Designing a minibinder for a tellurite resistance TerB family protein

How does a small helical protein grip a surface that is both oily and charged? The target, a tellurite resistance TerB family protein from Bacteroidota, presents hydrophobic side chains alongside acids, lysines and serines. Covering hydrocarbon is generally favorable, but stripping water from polar groups has a cost. All structures and binding effects here are computed predictions, not measurements.

Target sequence: MGIFDKFFKNASSESKFVYTPKSEQEAWVAILYACAGAEGNVSDVEIEKISSVVVLKTLFNPYKTQLVPTLFKPVIDAFKQVGSKALIDSSAPLIADENKATLFCLVFDLLLADGTLGEGEKEIAEYLIEKLNLDSGIAEKIIEVLLIKNKYAVVIRG

Starting binder, 65 residues: NDDDDDEEILAKIEAISMIIIELNETGFDFDAVDALLEDLSKRFSPSVVEVARRFADRVREAYER

Predicted complex (target, then binder):
């Protein structure tokens, strides 16, 4: 406890890094990356799927020529600093209501990419449903359909 | 060396995105993709190019079924 604590009350530990997405498109990327990274590093398959979402959806067309510097770099930098739940906290409010079910569907499909759903991935999916305020009936239908779709999914080898 | 890991992830995203864009714009012209992979080898590390190549190969196999 130092002499300067009076002048910097409760400031030193929380720190300087605050992540706020600049657009709904950045918030989509933040949520996809945060969920993929919930159990550690993001796999090559998850990178492929996130890249495919971003390149192939017209939502991202305004950024098409600068996807990495405008969307991915700020997200990956922020993920390193604050982790998955903080990215979701700052990003979920920017997701338009009509897009929330679509984004959850894409996230859950992404989480199934490695064949099985780990406990950390289950936890982050539940967290995302809560932070999006997504209707539980809709979320359950998405989960059921995607488990049906991904039956016998090929295990991706390294 | 976490910074190196982040830079590799960003490079993979860029290389894969370029492959996806090429496929979409050329209507799955895999000769164009092979030419792009050659160009990528001049800009990206061998490990990044190999990830992009494996991705392109998987798409090619699925397309030809």
């Amino acid at each position: 406890m130092g002499i300067f604590d009076k002048f910097f009350k409760n400031a030193s530990s929380e720190s300087k890094f605050v992540y706020t997405p600049k657009s709904e498109q950045e918030a989509w990327v933040a949520i996809l990356y945060a969920c993929a990274g919930a159990e550690g590093n993001v796999s090559d398959v998850e990178i492929e799927k996130i890249s495919s979402v971003v390149v192939l959806k017209t939502l991202f067309n305004p950024y098409k020529t600068q996807l990495v510097p405008t969307l991915f770099k700020p997200v990956i930098d922020a993920f390193k600093q604050v982790g998955s739940k903080a990215l979701i906290d700052s990003s979920a409010p920017l997701i338009a209501d009509e897009n929330k079910a679509t984004l959850f569907c894409l996230v859950f499909d992404l989480l199934l990419a490695d064949g099985t759903l780990g406990e950390g991935e289950k936890e982050i999916a539940e967290y995302l449903i809560e932070k999006l305020n997504l209707d539980s009936g809709i979320a359950e239908k998405i989960i059921e359909v995607l488990l049906i779709k991904n039956k016998y999914a090929v295990v991706i080898r390294g | 060396n976490d910074d190196d890991d982040d830079e590799e992830i960003l490079a993979k995203i860029e290389a894969i995105s370029m492959i996806i864009i090429e496929l979409n714009e050329t209507g799955f012209d895999f000769d164009a993709v092979d030419a792009l992979l050659e160009d990528l080898s001049k800009r990206f590390s061998p490990s990044v190019v190999e990830v992009a190549r494996r991705f392109a190969d998987r798409v090619r196999e699925a397309y030809e079924r």

The binder's first helix lays Ile9, Leu10, Ile13, Ile16 and Ile20 along the site, while its third helix contributes Val51 and Phe55. Salt bridges join binder Lys12 to target Asp44, binder Arg58 to target Glu48, and binder Asp3 and Asp6 to target Lys80. Each round makes mutations in the current lead, the best binder so far, and is judged against it.

1. How would Lys12Met/Glu14Gln, both in the first helix, change the binder's engagement with the target? It greatly weakens predicted engagement. Methionine still rests on target Ile47 but cannot replace lysine's salt bridge to target Asp44, while glutamine touches target Val68 as glutamate does. The lost charge pair is the likelier cause, though the mutations are not separated.

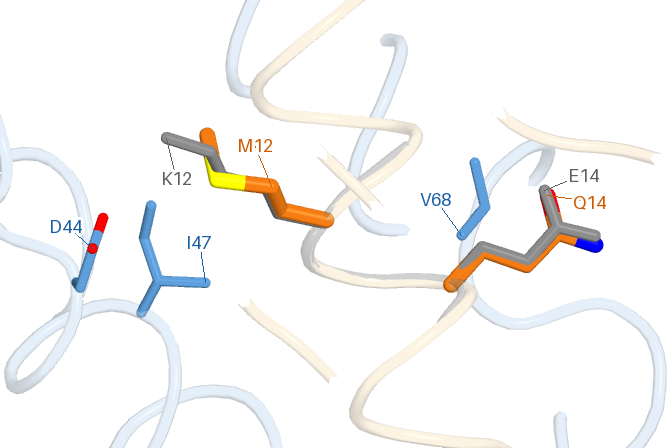
Lys12Met/Glu14Gln is shown with old side chains in gray, new ones in orange, and target Asp44, Ile47 and Val68 in blue. Dashes in these pictures mark polar contacts in a single prediction; a bond that most other predictions lack is treated as absent in the text.

2. Is Lys12Trp/Glu25Gln/Arg54Ser a neutral change as far as binding goes? No, it is predicted to be severely detrimental. The variant cannot be placed reliably on the target, so its contacts are unknown. In the current lead, binder Glu25 has no steady partner and Arg54 only grazes the target, which puts suspicion on trading the salt-bridging lysine for a bulky, uncharged ring.

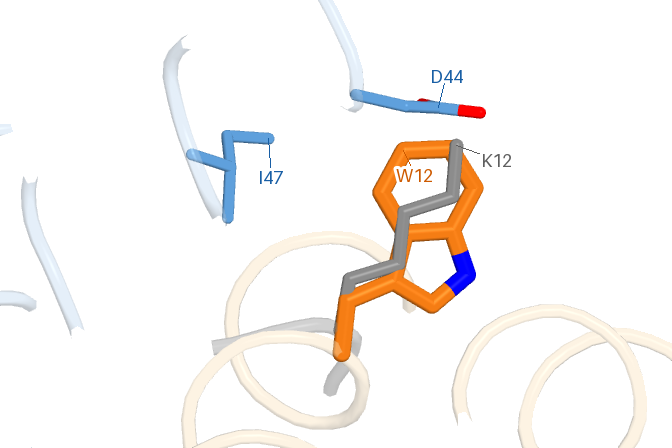
Lys12Trp is shown with target Asp44 and Ile47.

3. Is the Asp2Ile/Asp3Glu/Ile20His variant worth pursuing for binding? No, it is expected to bind far worse. Binder Ile20 nestles against target Ser51, Ser52, Val55 and Leu56, whereas histidine holds only Val55, adding a hydrogen bond to its backbone. Binder position 3 also loses its bridge to target Lys80. New contacts elsewhere apparently cannot repay these losses.

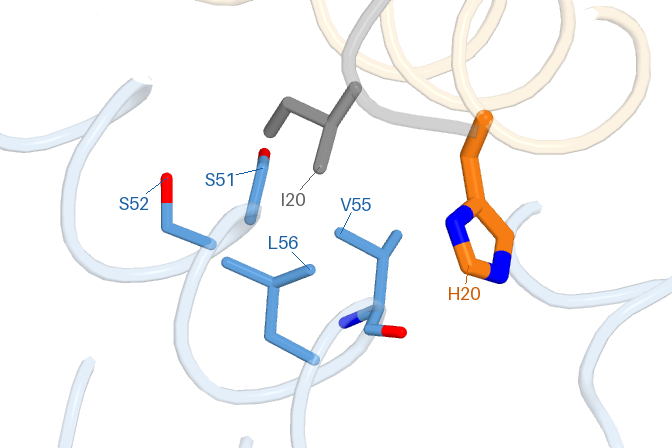
Ile20His is shown with target Ser51, Ser52, Val55 and Leu56.

4. What is the binding outcome of Glu7Gln/Arg54Ala/Phe55Trp? Predicted binding is badly impaired. Binder position 7 has no steady partner either way, alanine gives up arginine's faint touch on target Asp44 and Gly158, and tryptophan leans on target Glu48 as phenylalanine does. These modest differences do not explain so large a drop.

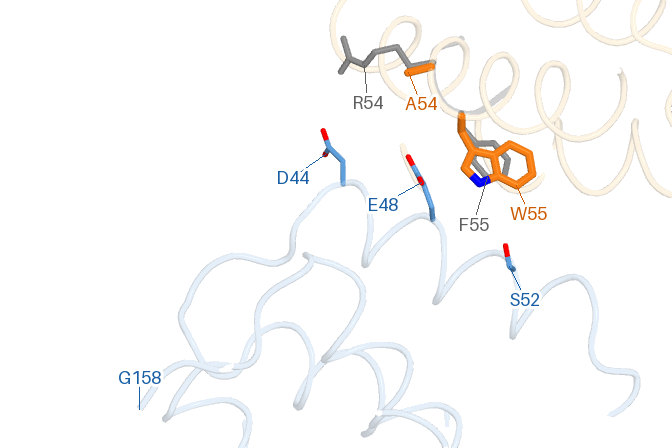
Arg54Ala/Phe55Trp is shown with target Asp44, Glu48, Ser52 and Gly158.

5. How would Glu7Phe/Phe55Ala change engagement? It weakens modelled engagement. The new phenylalanine finds no lasting partner, while alanine in the third helix still meets target Glu48, with much less surface to offer. Losing the ring may matter, but the first helix also gains and loses contacts, so the cause is uncertain.

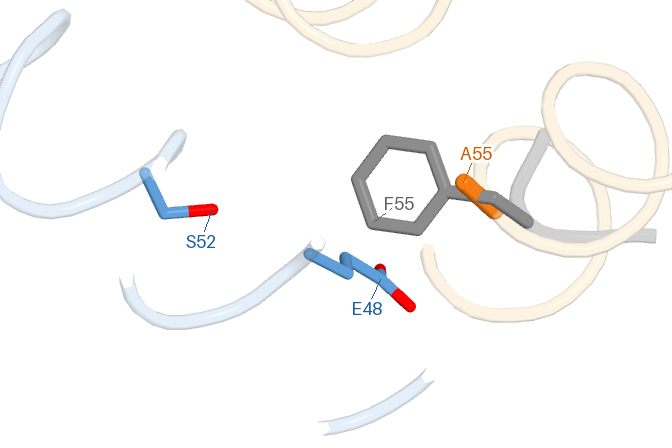
Phe55Ala is shown with target Glu48 and Ser52.

6. Is Asp2Tyr/Ile9Glu/Ile21Asp neutral for binding? No, it is computed to be strongly detrimental. Binder Ile9 lies against target Ile47; glutamate keeps that contact, reaches target Ile76 and hydrogen-bonds to target Tyr33. Holding a charge among these oily neighbors may cost more than the bond returns. Binder positions 2 and 21 are marginal contacts at most, before and after.

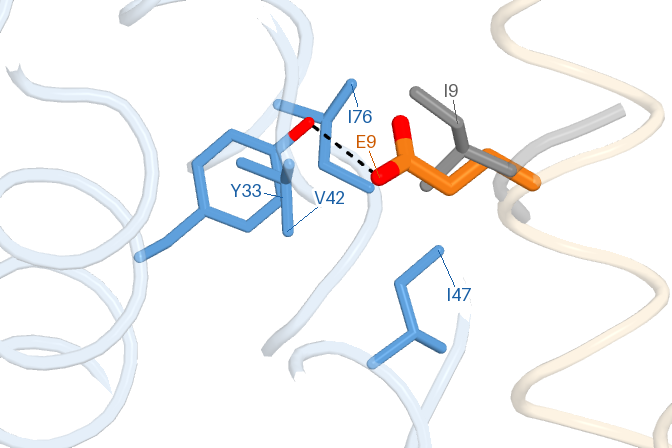
Ile9Glu is shown with target Tyr33, Val42, Ile47 and Ile76.

7. Is Lys12Met/Ile20Lys worth pursuing? No, it is predicted to bind worse. Methionine touches target Asp44 and Ile47 but forms no salt bridge. The new lysine keeps target Val55 and Leu56 while letting go of target Ser51 and Ser52. Its flexible chain probably fills this patch less snugly than branched isoleucine, although either mutation could be responsible.

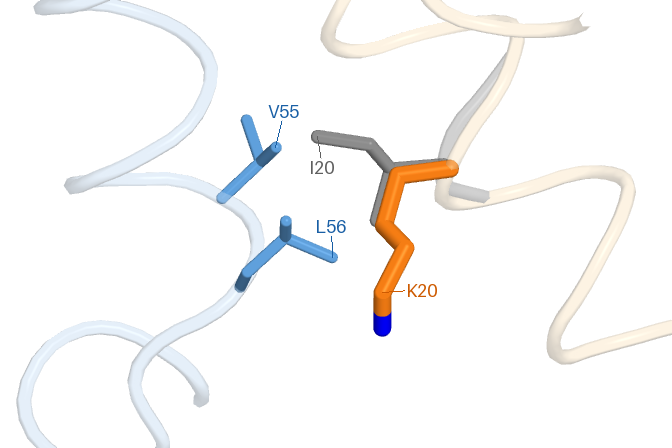
Ile20Lys is shown with target Val55 and Leu56, the old binder laid onto the new pose.

8. What becomes of binding with Glu7His/Ile9Gln? It is sharply impaired in the prediction. Binder position 7 still has no steady contact. Glutamine retains target Ile47 and hydrogen-bonds to target Tyr33, much as glutamate does in round 6. Since glutamine is uncharged, the two rounds together suggest that polarity itself suits binder position 9 poorly.

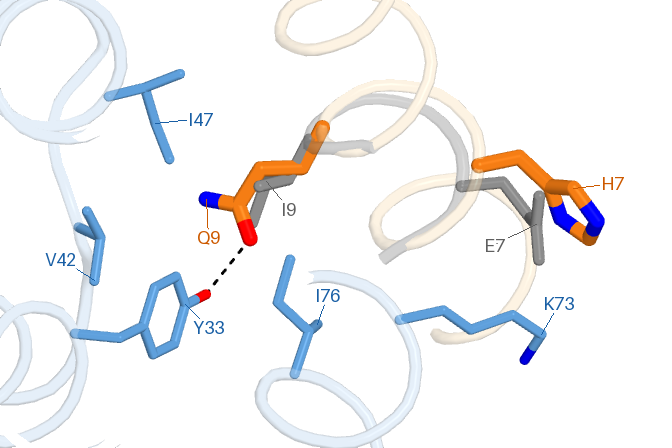
Glu7His/Ile9Gln is shown with target Tyr33, Val42, Ile47, Lys73 and Ile76.

9. How would Leu10Ala/Lys12Tyr/Phe55Arg alter engagement? It greatly weakens predicted engagement, and no trustworthy bound arrangement emerges. In the current lead, Leu10 sits among target Val68, Phe72, Lys73 and Ile76, a space alanine is probably too small to fill. The lysine paired with target Asp44 and the ring against target Glu48 disappear too, so blame cannot be divided.

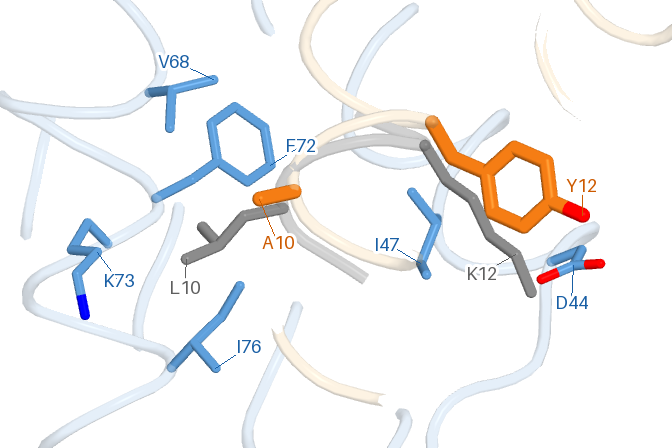
Leu10Ala/Lys12Tyr is shown with target Asp44, Ile47, Val68, Phe72, Lys73 and Ile76.

10. Is Ile20Ala/Phe55Tyr a neutral change? No, it is expected to be detrimental to binding. Tyrosine preserves the contact with target Glu48, but alanine reaches only target Val55, abandoning target Ser51, Ser52 and Leu56. Reduced coverage of that patch is a plausible cause. The starting design remains the current lead.

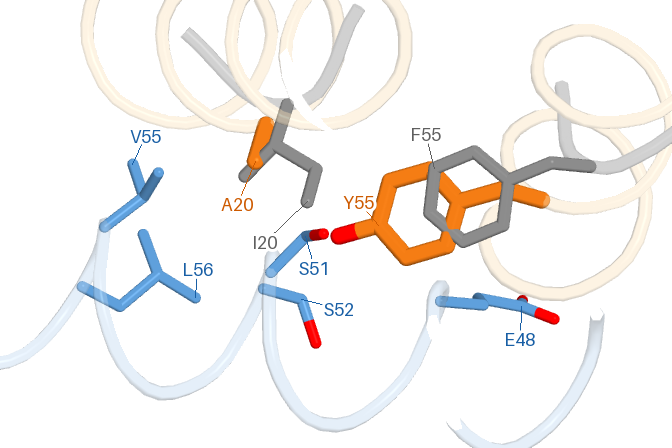
Ile20Ala/Phe55Tyr is shown with target Glu48, Ser51, Ser52, Val55 and Leu56.

11. Is Asp5Glu/Leu23Ile/Val51Ser worth pursuing? Yes, it is predicted to bind better. In the binder's third helix, valine merely presses against target Asp44, whereas serine hydrogen-bonds to it, and a hydroxyl is a natural partner for a carboxylate. Binder positions 5 and 23 make no steady target contact but could act indirectly, since binder Asn24 now settles on target Leu56. All three mutations pass into the current lead.

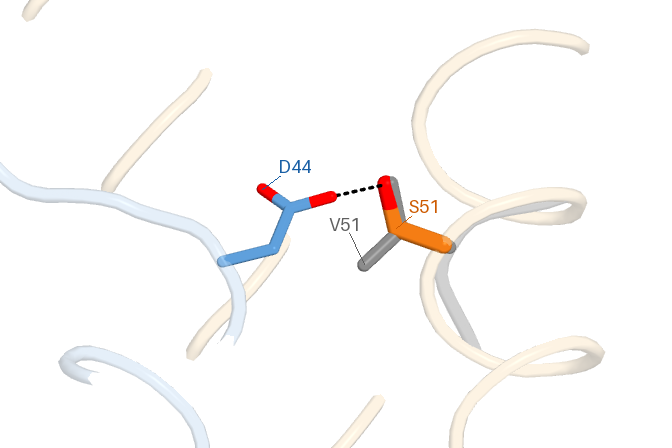
Val51Ser is shown with target Asp44.

12. What is the binding outcome of Ile9Leu/Phe55His? Computed binding is impaired. Leucine keeps target Ile47 and adds target Ile76, but binder Asp6 and Leu10 both lose their hold on that same Ile76. Histidine still meets target Glu48. Even an isomer may disturb its neighbors' fit, though the more polar ring could also contribute.

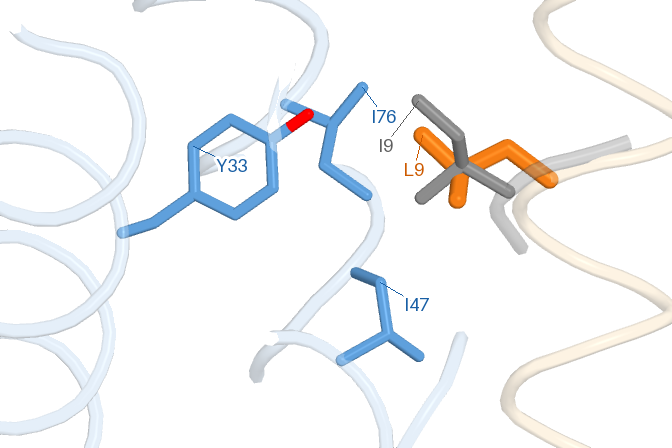
Ile9Leu is shown with target Tyr33, Ile47 and Ile76.

13. How would Glu14Met/Ile20Val/Arg58Met change engagement? It weakens modelled engagement drastically. Valine, just a carbon smaller than isoleucine, retains only target Val55, and binder position 58 loses its salt bridge to target Glu48. Binder Met14 sits more firmly on target Val68, and binder Ser51 and Arg54 take up target Glu48, but these gains seem insufficient.

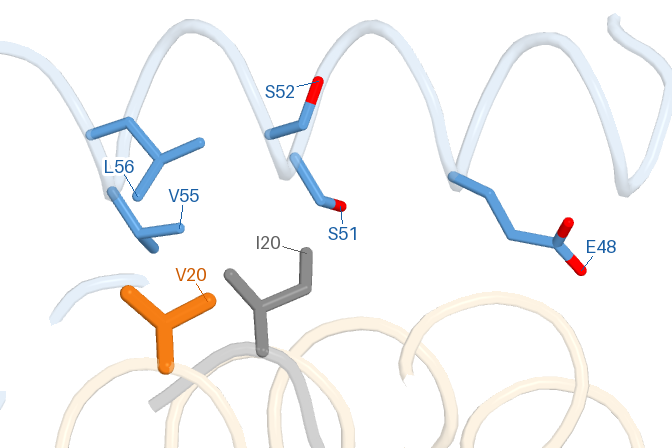
Ile20Val is shown with target Glu48, Ser51, Ser52, Val55 and Leu56.

14. Is Asp2Tyr/Asn24Val/Phe55Arg neutral as far as binding goes? No, it is predicted to be highly detrimental. Arginine exchanges phenylalanine's packing against target Glu48 for a hydrogen bond to target Ser52. Valine only brushes target Leu56, while tyrosine keeps the contact with target Lys80. Binder Ser51 also loses its bond to target Asp44, hinting that the third helix sits less well.

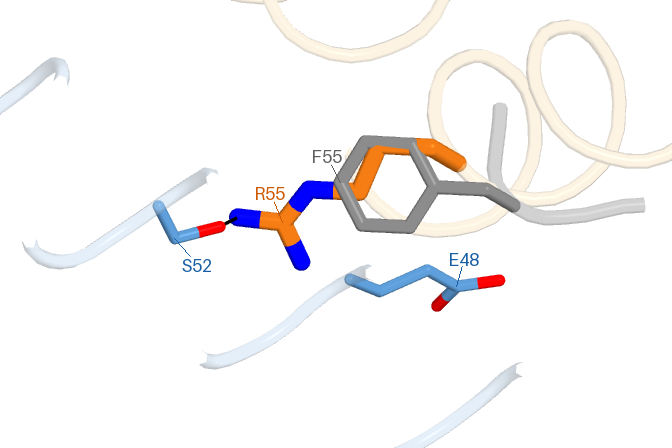
Phe55Arg is shown with target Glu48 and Ser52.

15. Is Asp6Ala/Ile13Phe worth pursuing? Yes, it is expected to bind better. Midway along the first helix, Ile13 rests on target Phe72; phenylalanine also reaches target Tyr33, Ile47, Ile50 and Ile76, apparently filling a hydrophobic hollow. Alanine gives up a contact with target Ile76 and turns the bridge to target Lys80 into simple packing, but removes a like charge near target Asp77. Either mutation may help, and both join the current lead.

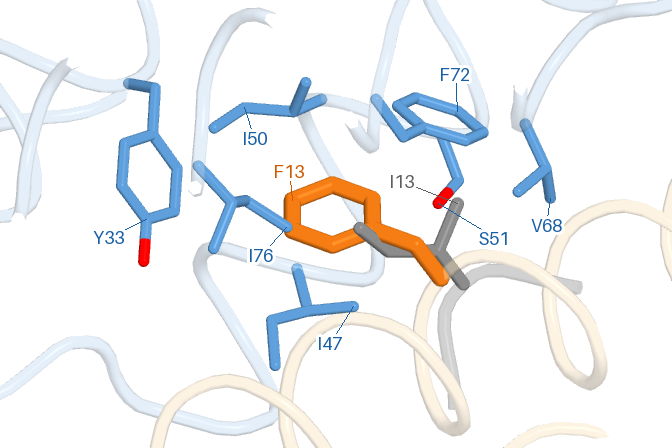
Ile13Phe is shown with target Tyr33, Ile47, Ile50, Phe72 and Ile76.

16. What becomes of binding with Glu14Leu/Ile16Gln/Ser17Ala? It is heavily impaired in the prediction. Binder Ile16 lies against target Glu48, whereas glutamine only skims that region. Leucine keeps target Val68, binder position 17 remains a light contact, and binder Asn24 slips off target Leu56. Losing hydrophobic bulk at binder position 16 is a reasonable, unproven explanation.

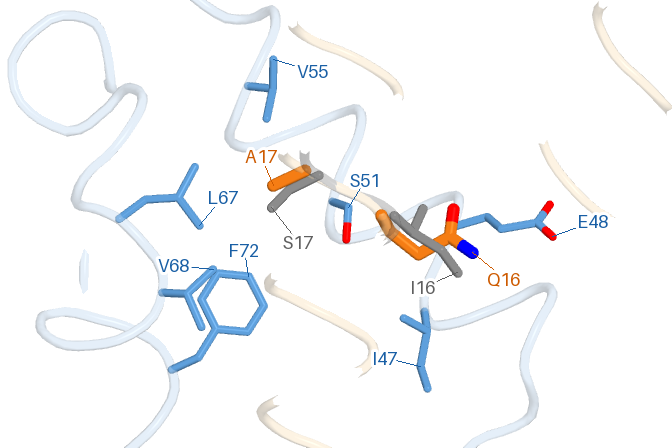
Ile16Gln/Ser17Ala is shown with target Ile47, Glu48, Ser51, Val55 and Leu67.

17. How would Leu10Phe/Ser51Leu change engagement? It greatly weakens predicted engagement. Phenylalanine keeps target Lys73 and Ile76 but loses target Val68 and Phe72, so a larger side chain need not cover more. Leucine at binder position 51 touches target Asp44 without a hydrogen bond, and the salt bridge that the current lead's Arg54 makes to that acid vanishes. Both mutations plausibly contribute.

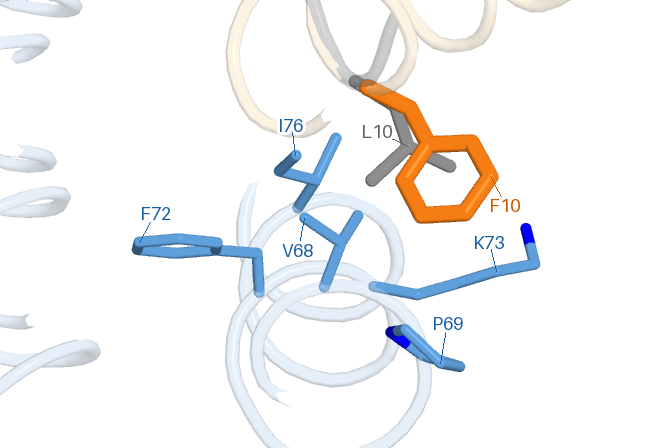
Leu10Phe is shown with target Val68, Pro69, Phe72, Lys73 and Ile76.

The best design is the one from round 15, carrying Asp5Glu/Asp6Ala/Ile13Phe/Leu23Ile/Val51Ser. It is predicted to bind far better than the starting binder, with a confidently modelled interface.

Final binder: NDDDEAEEILAKFEAISMIIIEINETGFDFDAVDALLEDLSKRFSPSVVESARRFADRVREAYER

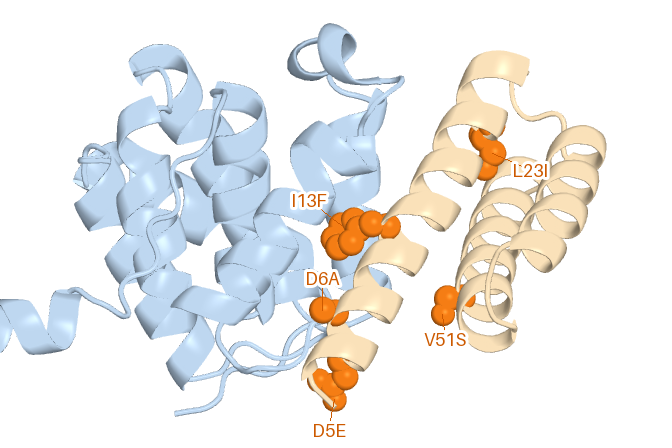
The final complex is shown with the target in pale blue, the binder in pale orange and the side chains that differ from the start as orange spheres.

What, then, does this target want? Because the mutations come in groups, the preference at each position is an inference. The predictions favor a closely fitted hydrophobic stripe on the binder's first helix: Ile9 against target Tyr33, Leu10 among target Val68, Phe72, Lys73 and Ile76, an aromatic Phe13 in the neighboring hollow, Ile16 on target Glu48, and Ile20 across target Ser51, Ser52, Val55 and Leu56.

Beside that stripe, they favor partners for the target's charges. Binder Lys12 and Arg54 offer positive charge to target Asp44, and binder Ser51 offers it a small hydroxyl. Binder Arg58 pairs with target Glu48, which the plain ring of binder Phe55 also covers, and binder Asp3 pairs with target Lys80.

The predictions disfavor designs with polar residues at binder positions 9 or 16, an uncharged residue at 12 or 58, a smaller or larger side chain at 10, a shorter or more polar one at 20, or an oily one at 51. Every variant that replaces binder Phe55 also fares worse. A new hydrogen bond looks most promising where an oily side chain faces a charged group, and least promising where it replaces well-fitted hydrophobic packing.